# Side-chain swaps in a minibinder against a YprB ribonuclease H-like protein

This site asked a binder to satisfy several kinds of chemistry at once: a strand edge with backbone hydrogen bonds to offer, a patch of aromatic and aliphatic side chains, and acidic groups close beside them. Covering the greasy parts releases water, but burying polar groups without partners costs energy. The target was a YprB ribonuclease H-like domain-containing protein from Bacteroidota, possibly just one domain of it.

Target sequence: MKLENILFLDIETVPQHPSFFELTPEEKQLFADKTTYQRKETTAEEFYERAGIWAEFGQIVCISVGYFVSVKTQPRAFRLTTFVGEEKNLLTEFSALINRHFSKSYHRLCAHNGKEFDFPYIARRMVIHGLELPGPLQVAGKKPWEVSHLDTMELCI

Starting binder, 72 residues: MRRRNEVFVFGNFEDFRAMVSRMSFRLALAVIPVGIEDVRERRARRDTEELRELDRQGEELFREYQERLRRQ

Computed backbone of the complex, before any changes:
Amino acid sequence: MKLENILFLDIETVPQHPSFFELTPEEKQLFADKTTYQRKETTAEEFYERAGIWAEFGQIVCISVGYFVSVKTQPRAFRLTTFVGEEKNLLTEFSALINRHFSKSYHRLCAHNGKEFDFPYIARRMVIHGLELPGPLQVAGKKPWEVSHLDTMELCI
Amino acid sequence: MRRRNEVFVFGNFEDFRAMVSRMSFRLALAVIPVGIEDVRERRARRDTEELRELDRQGEELFREYQERLRRQ
């Protein structure tokens, strides 16, 4: 696999609201039900600071991407781009980057724990905003072993 | 929307270490294993002691960033 074919990424997420109190009664019940196992003895109110972990209750505030650039005579270059701002705009710009430069069958996304977190999170937020998923992010309903992307949490001994 | 772009040029471990220090901890953890392999491949004709040192440096760097992430 050529290094130039890997798009490295990381997302930063936060809860959709500043606090649990700003949720509707229905939203409060959904969050409490969704997080029962994770929060155990913690109340849903206290646990809400972690709501950014779930795409249904969180939102993306930063997308960082990086990739190696071929420099045949040398030395190797790496490009780092960070998007910060309104989520729909971030996702639109990120999708455009993928569609322009990383949309072929031999391209791979790479993130630390990305198969469990970053990739499904991004895909779900795109769906919530009514955005068309680029091919690499069409991972909904797939098991981790069905996804060809890289997760460096899996690569280390 | 705000956008920040950086381009790094690297050919040795010291340059690579400086590059990853500009990243979030999770992005660095994604890049380090793959980037160290690139540095190793470019040094493939060097003696065994340099390759062993590069391996040690890469493992130490990865562990350092794992610890930084754990403390967040």

The binder's first strand paired with the target's backbone from R76 to V84, while its second helix lay across the target's L3, F8, D10, H112 and T152. Each mutant was built on the best design so far, the incumbent, and compared with it. All structures and binding effects here were computed, not measured.

## N5I/L29K

The interface after N5I/L29K was predicted to be less stable. The binder's N5, in the strand, had hydrogen-bonded to the target's T81; isoleucine could not, and leaned on the target's R79 instead. In the second helix, K29 kept leucine's contacts with the target's H112 and T152. The binder's M1 also let go of the target's F83, N89 and L90, and new contacts from the binder's R3 and R4 apparently did not compensate. Either swap could have been responsible, and neither was kept.

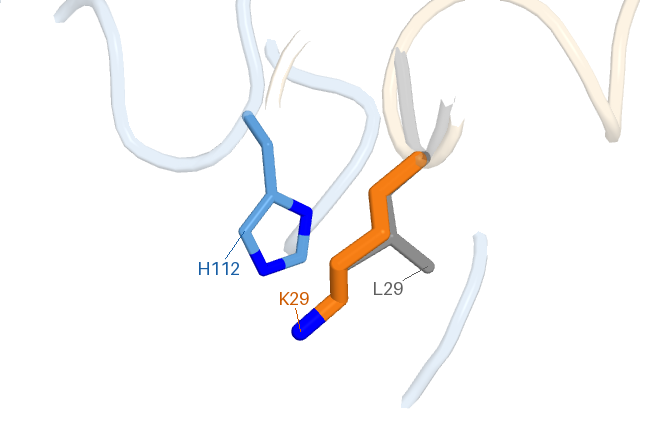
L29K beside the target's H112, with the old side chain in gray, the new one in orange and the target in blue. These views use one predicted model apiece and draw its polar contacts as dashes; only those that persist from model to model count as bonds in the text.

## V9M/F62N

The computed binding verdict on V9M/F62N was steady. In the strand, the longer methionine kept valine's contact with the target's P75 and also reached A77. In the third helix, asparagine gave up the phenylalanine's packing against the target's C156. A gain may have offset a loss, or both may have mattered little. The starting design remained the incumbent.

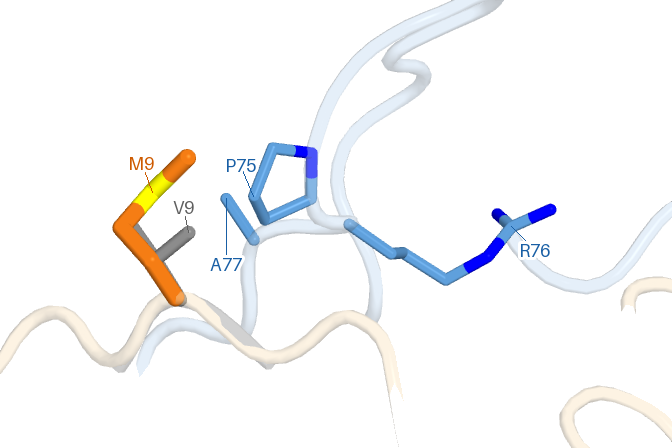
V9M with the target's P75, R76 and A77.

## G35L

Following G35L, the binder was predicted to bind far more strongly. This second-helix glycine had only grazed the target's F68, whereas leucine packed against both F68 and L3. The binder's V34 also picked up the target's M1, while its V31 lost the target's F78. Leucine probably filled a hydrophobic gap, and it may also have steadied the helix, which glycine supports poorly. This mutant became the incumbent.

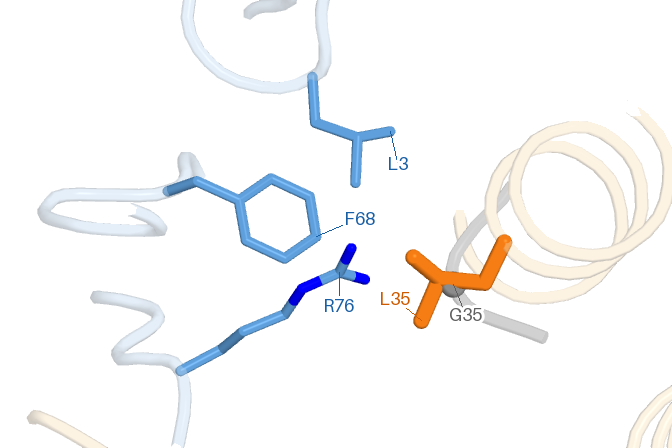
G35L with the target's L3, F68 and R76.

## R42K

The binder bearing R42K was expected to stick about as well as the incumbent. This second-helix arginine sat near the target's R76, and lysine left a positive charge in the same neighborhood. Any repulsion presumably persisted, so the swap said little about removing that charge. R42 stayed.

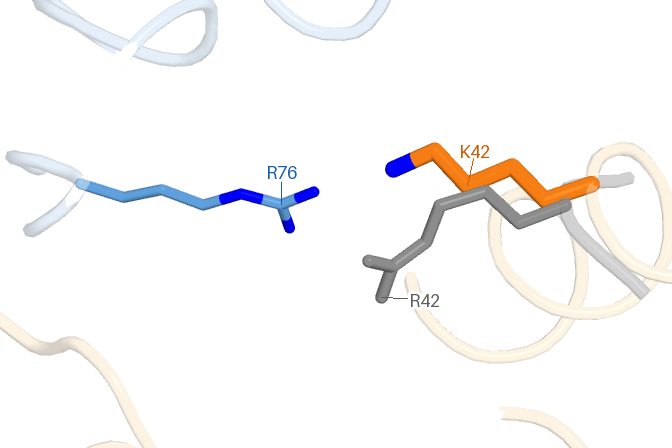
R42K near the target's R76.

## R2Y/F10I

My read on the R2Y/F10I prediction was a gain in affinity. The swaps sat at opposite ends of the binder's strand, and both preserved backbone hydrogen bonds, position 2 with the target's V84 and position 10 with its R76. Isoleucine lost the ring's packing on the target's F68 and R76; elsewhere the binder's E41 met the target's M1 and its V7 left the target's R79. These contacts did not clearly explain the gain, though both new residues suit strands. The pair was carried forward.

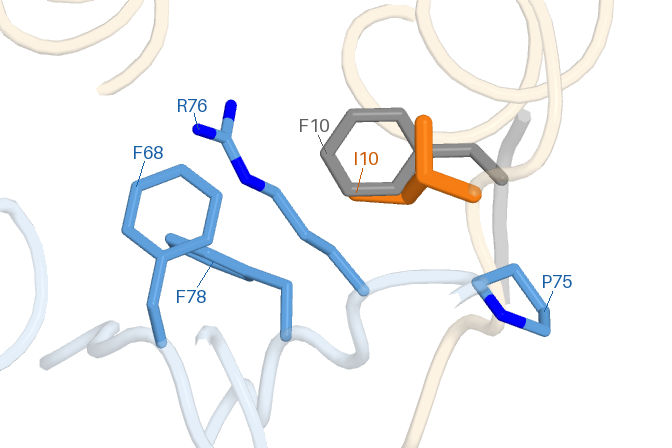
F10I with the target's F68, P75, R76 and F78.

## V34I

The modelled interface after V34I was about as stable as before. Valine, in the second helix, already touched the target's M1 and F8, and isoleucine's extra carbon extended that to C110 and T152. Touching more residues brought no clear benefit, perhaps because valine already covered the useful surface. The incumbent kept V34.

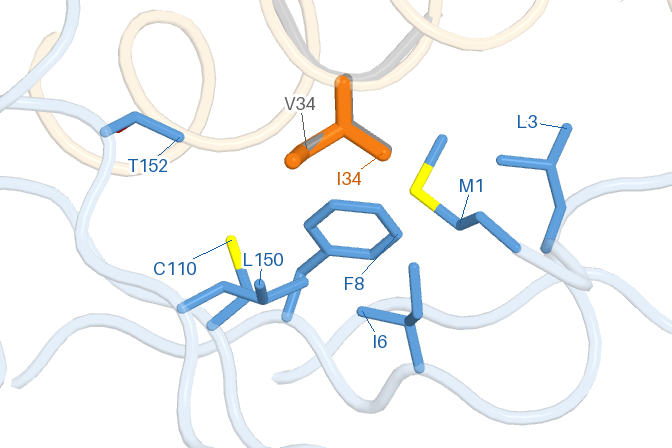
V34I among the target's M1, L3, I6, F8, C110, L150 and T152.

## I10F/L29E

For I10F/L29E, the predicted binding verdict was much worsened. Phenylalanine, back in the strand, packed against the target's F68, R76 and A77, and E29 retained the second helix's contacts with the target's H112 and T152, so lost contacts were not the explanation. Glutamate may have been costly to bury near the target's acidic D10 and D118, and the reversion may have undone some of the earlier gain. Both swaps were dropped.

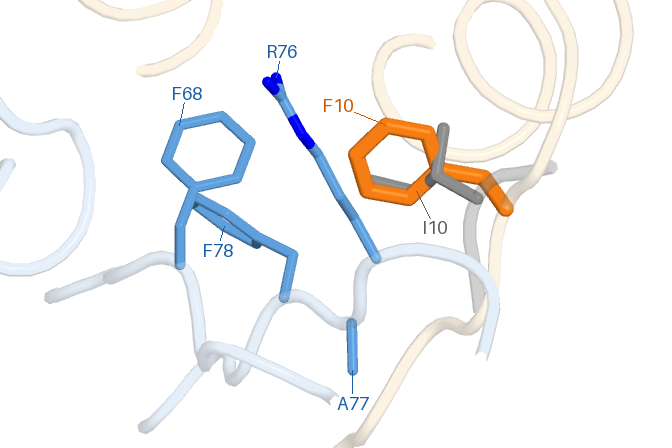
I10F with the target's F68, R76, A77 and F78.

## L27E/A30L

With L27E/A30L, the binder was predicted to bind far more weakly. In the second helix, L27 had rested on the target's F8, L9 and D10, and A30 on its A111. The mutant could not be placed reliably on the target, so its contacts were unknown. A carboxylate beside the target's D10 and a bulky side chain in an alanine-sized space were both plausible culprits. The incumbent stood.

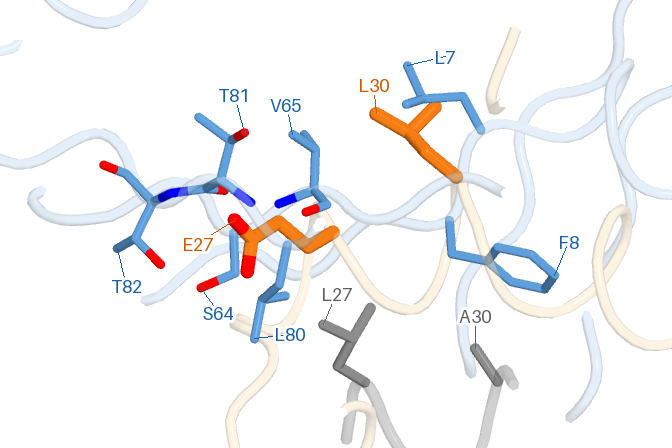
L27E/A30L laid onto the earlier design's pose, with the target's L7, F8, S64, V65, L80, T81 and T82.

## M1H/L29Q

The binder carrying M1H/L29Q was expected to stick less well than the incumbent. Its N-terminal methionine had lain against the target's N89, L90 and E93; histidine engaged only E93, although it added a hydrogen bond there. Q29 kept leucine's contacts, but farther along the second helix, P33 lost the target's L155, L35 lost its L3, and D38 lost the salt bridge to its R76. That loosening may have contributed, but could not be assigned to either swap. Neither was retained.

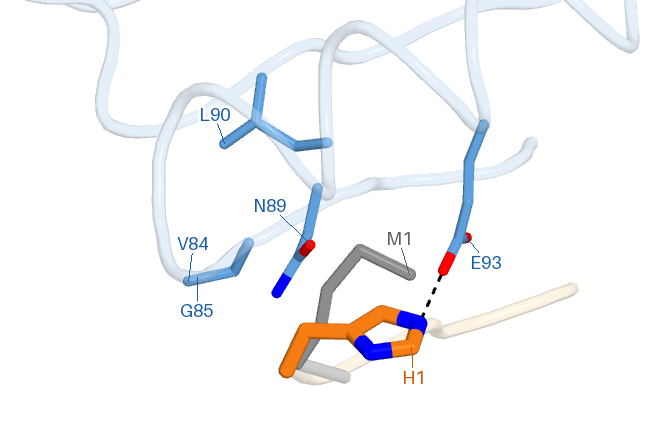
M1H with the target's V84, G85, N89, L90 and E93.

## F8T/V34E

I read the F8T/V34E prediction as a large loss in affinity. In the binder's strand, threonine kept the backbone hydrogen bond to the target's F78 but lost the ring's packing on L80. In the second helix, E34 pressed a charged side chain against the target's I6 and F8, and neighboring L35 lost the target's L3. Stripping hydrophobic cover and burying a charge could each have hurt. The incumbent was unchanged.

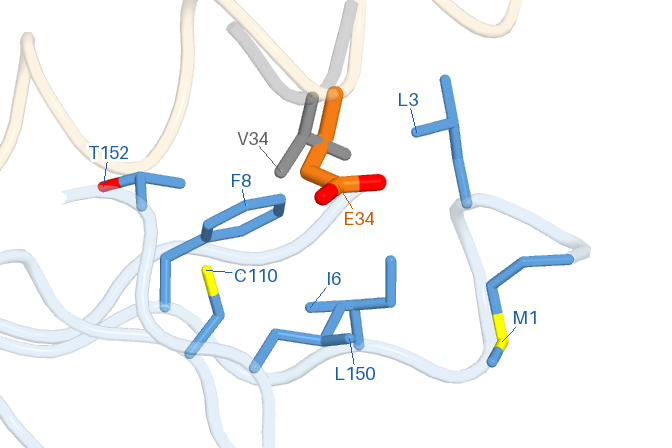
V34E among the target's M1, L3, I6, F8, C110, L150 and T152.

## Y2M/E6M

After Y2M/E6M, the computed interface was about as stable as the incumbent's. Both strand positions held the target through their backbones, position 2 at V84 and position 6 at L80, and the methionines preserved those hydrogen bonds. That probably explained why such different side chains were tolerated. The swaps were not carried forward.

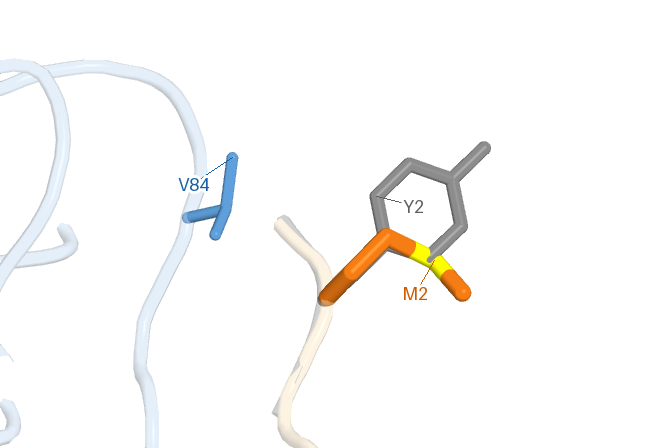
Y2M beside the target's V84.

## I10N/E41L

The modelled verdict on I10N/E41L was worsened binding. Asparagine lost the strand's backbone hydrogen bond to the target's R76 and touched P75 instead. The binder's Y2 also lost its bond to the target's V84, and its N5 now paired with the target's L80, suggesting that the strand had slipped. In the second helix, L41 still touched the target's M1 but could not replace glutamate's hydrogen bond to that backbone. Either disruption could have mattered, and the mutant was set aside.

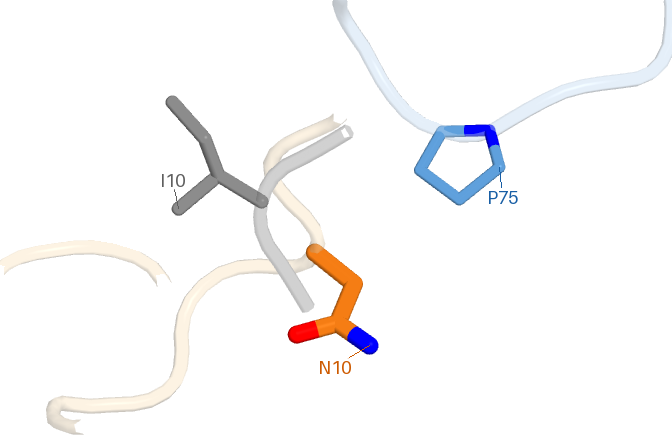
I10N near the target's P75, with the old binder laid onto the new pose.

## R26Y

Following R26Y, the binder was predicted to bind about as strongly as before. This second-helix arginine had formed salt bridges with the target's D10 and D118 and a hydrogen bond to the backbone of H112. Tyrosine simply packed against H112. Salt bridges must repay the cost of taking charges out of water, so their net value may have been small enough for aromatic packing to match. R26 was retained.

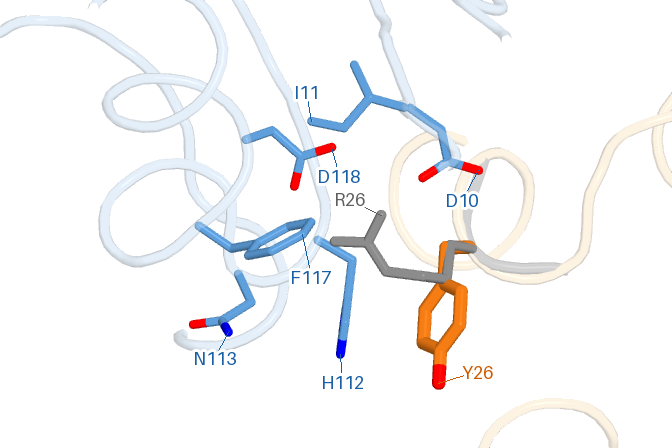
R26Y with the target's D10, I11, H112, N113, F117 and D118.

## Y2R/V34I

The binder bearing Y2R/V34I was expected to hold on about as well as the incumbent. Arginine kept the strand's backbone bond to the target's V84, and I34 in the second helix again added the target's C110 and T152. Since V34I alone had been neutral, restoring arginine apparently cost little. That pointed indirectly to F10I as the more useful half of R2Y/F10I, though F10I was never tried alone. Y2 and V34 stayed.

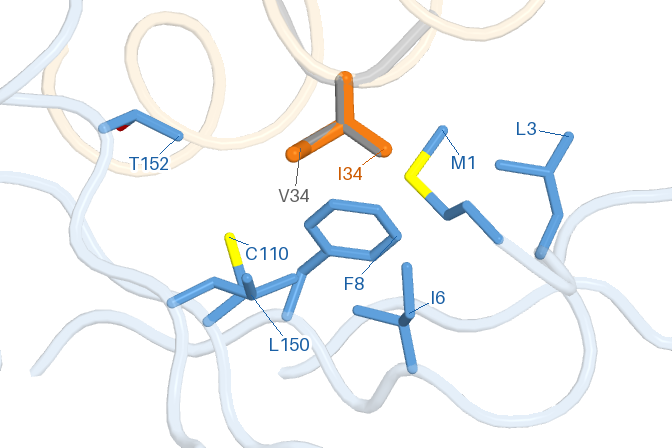
V34I, here accompanying Y2R, with the target's M1, L3, I6, F8, C110, L150 and T152.

## E6D/I10R

My read on E6D/I10R was a predicted loss in affinity. Aspartate traded the strand's backbone bond to the target's L80 for a salt bridge with R79 and a hydrogen bond to T81. The binder's R10 lost the backbone bond to the target's R76 and merely brushed that region, while its Y2 came unpaired from the target's V84. The new contacts seemed a poor substitute for strand pairing, which both swaps may have weakened. Neither was adopted.

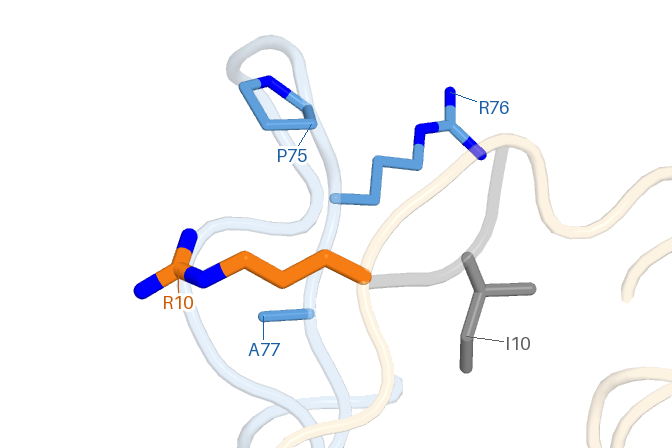
I10R with the target's P75, R76 and A77, the old binder laid onto the new pose.

## P33G/E59I

The interface after P33G/E59I was predicted to be more stable. In the third helix, E59 had made no lasting contact, whereas isoleucine packed against the target's I157, as the binder's I36 now did too. In the second helix, glycine surrendered most of proline's contact with the target's T152 and L155. The binder's V31 regained the target's F78, but its L29 lost the hydrogen bond to T152 and its L35 left L3 and F68. Removing proline may have let the helix resettle, or the new hydrophobic contact may have supplied the gain. Both swaps joined the incumbent.

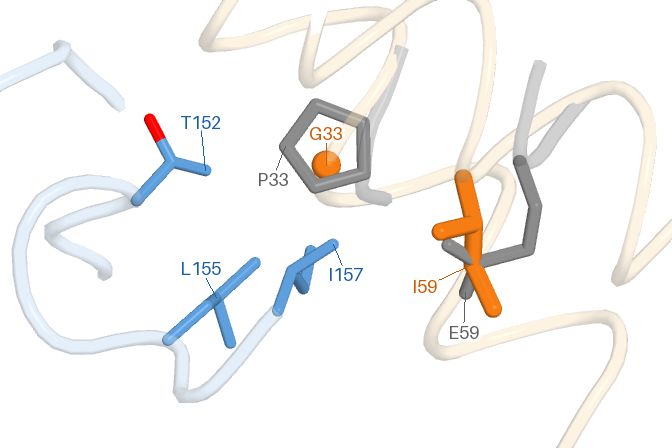
P33G/E59I with the target's T152, L155 and I157.

## M1L/Y2P

The predicted binding verdict for M1L/Y2P was steady. At the binder's N-terminus, leucine touched the target's V84 and G85 in place of methionine's F83, N89, L90 and E93. Proline, which has no amide hydrogen, lost the backbone bond and most of the packing with the target's V84. The tip of the strand apparently could rearrange at little cost. The swaps were not kept.

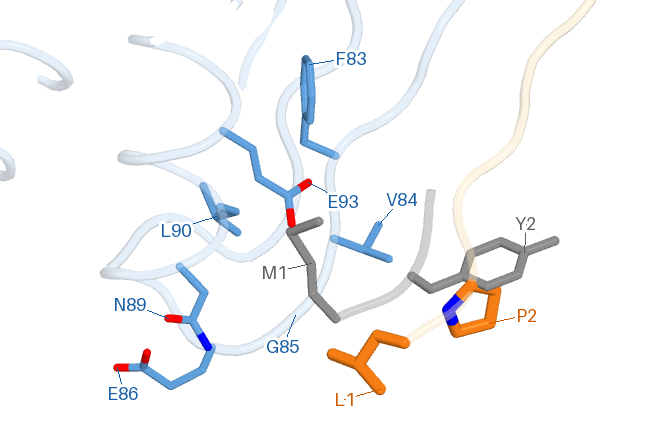
M1L/Y2P with the target's F83, V84, G85, E86, N89, L90 and E93.

## R2Y/F10I/P33G/G35L/E59I and what the target favored

The best design carried R2Y/F10I/P33G/G35L/E59I. It was predicted to bind far better than the start, with a confidently modelled interface.

Final sequence: MYRRNEVFVIGNFEDFRAMVSRMSFRLALAVIGVLIEDVRERRARRDTEELRELDRQGIELFREYQERLRRQ

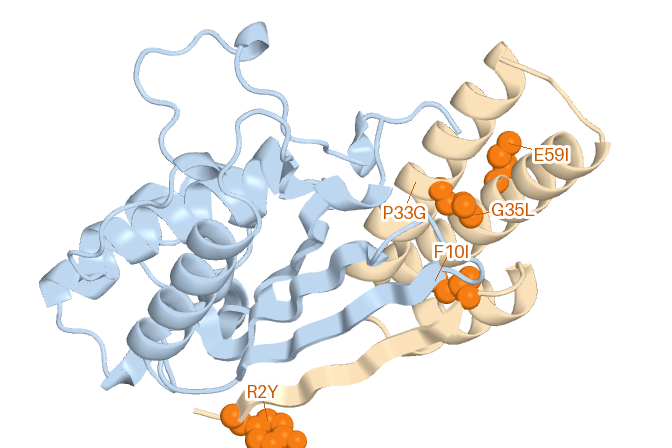
The final complex, with the target in pale blue, the binder in pale orange and the side chains that differ from the start as orange spheres.

The predictions favored a binder strand paired through positions 4, 6, 8 and 10 with the target's T82, L80, F78 and R76, while position 2 was forgiving. The best strand had a hydrogen-bonding asparagine at 5, an aromatic ring at 8 and a β-branched isoleucine at 10. Mutants with asparagine or arginine at 10 lost pairing and ranked lower.

In the binder's second helix, they favored hydrophobic side chains at 27, 29 and 34, a small one at 30, and leucine over glycine at 35. G35L was the only gain traced to a single swap, although its packing did not persist in the final model. Glycine at 33 together with isoleucine at 59, against the target's I157, improved the prediction further. Binder position 26 accepted arginine or tyrosine, and 34 valine or isoleucine.

The predictions argued most strongly against acid on the second helix's hydrophobic face: every large loss included glutamate at binder position 27, 29 or 34, and mutants with lysine or glutamine at 29 also fell behind. Each came with another swap, so this was a pattern rather than proof, but it favored keeping that face nonpolar and the strand in register.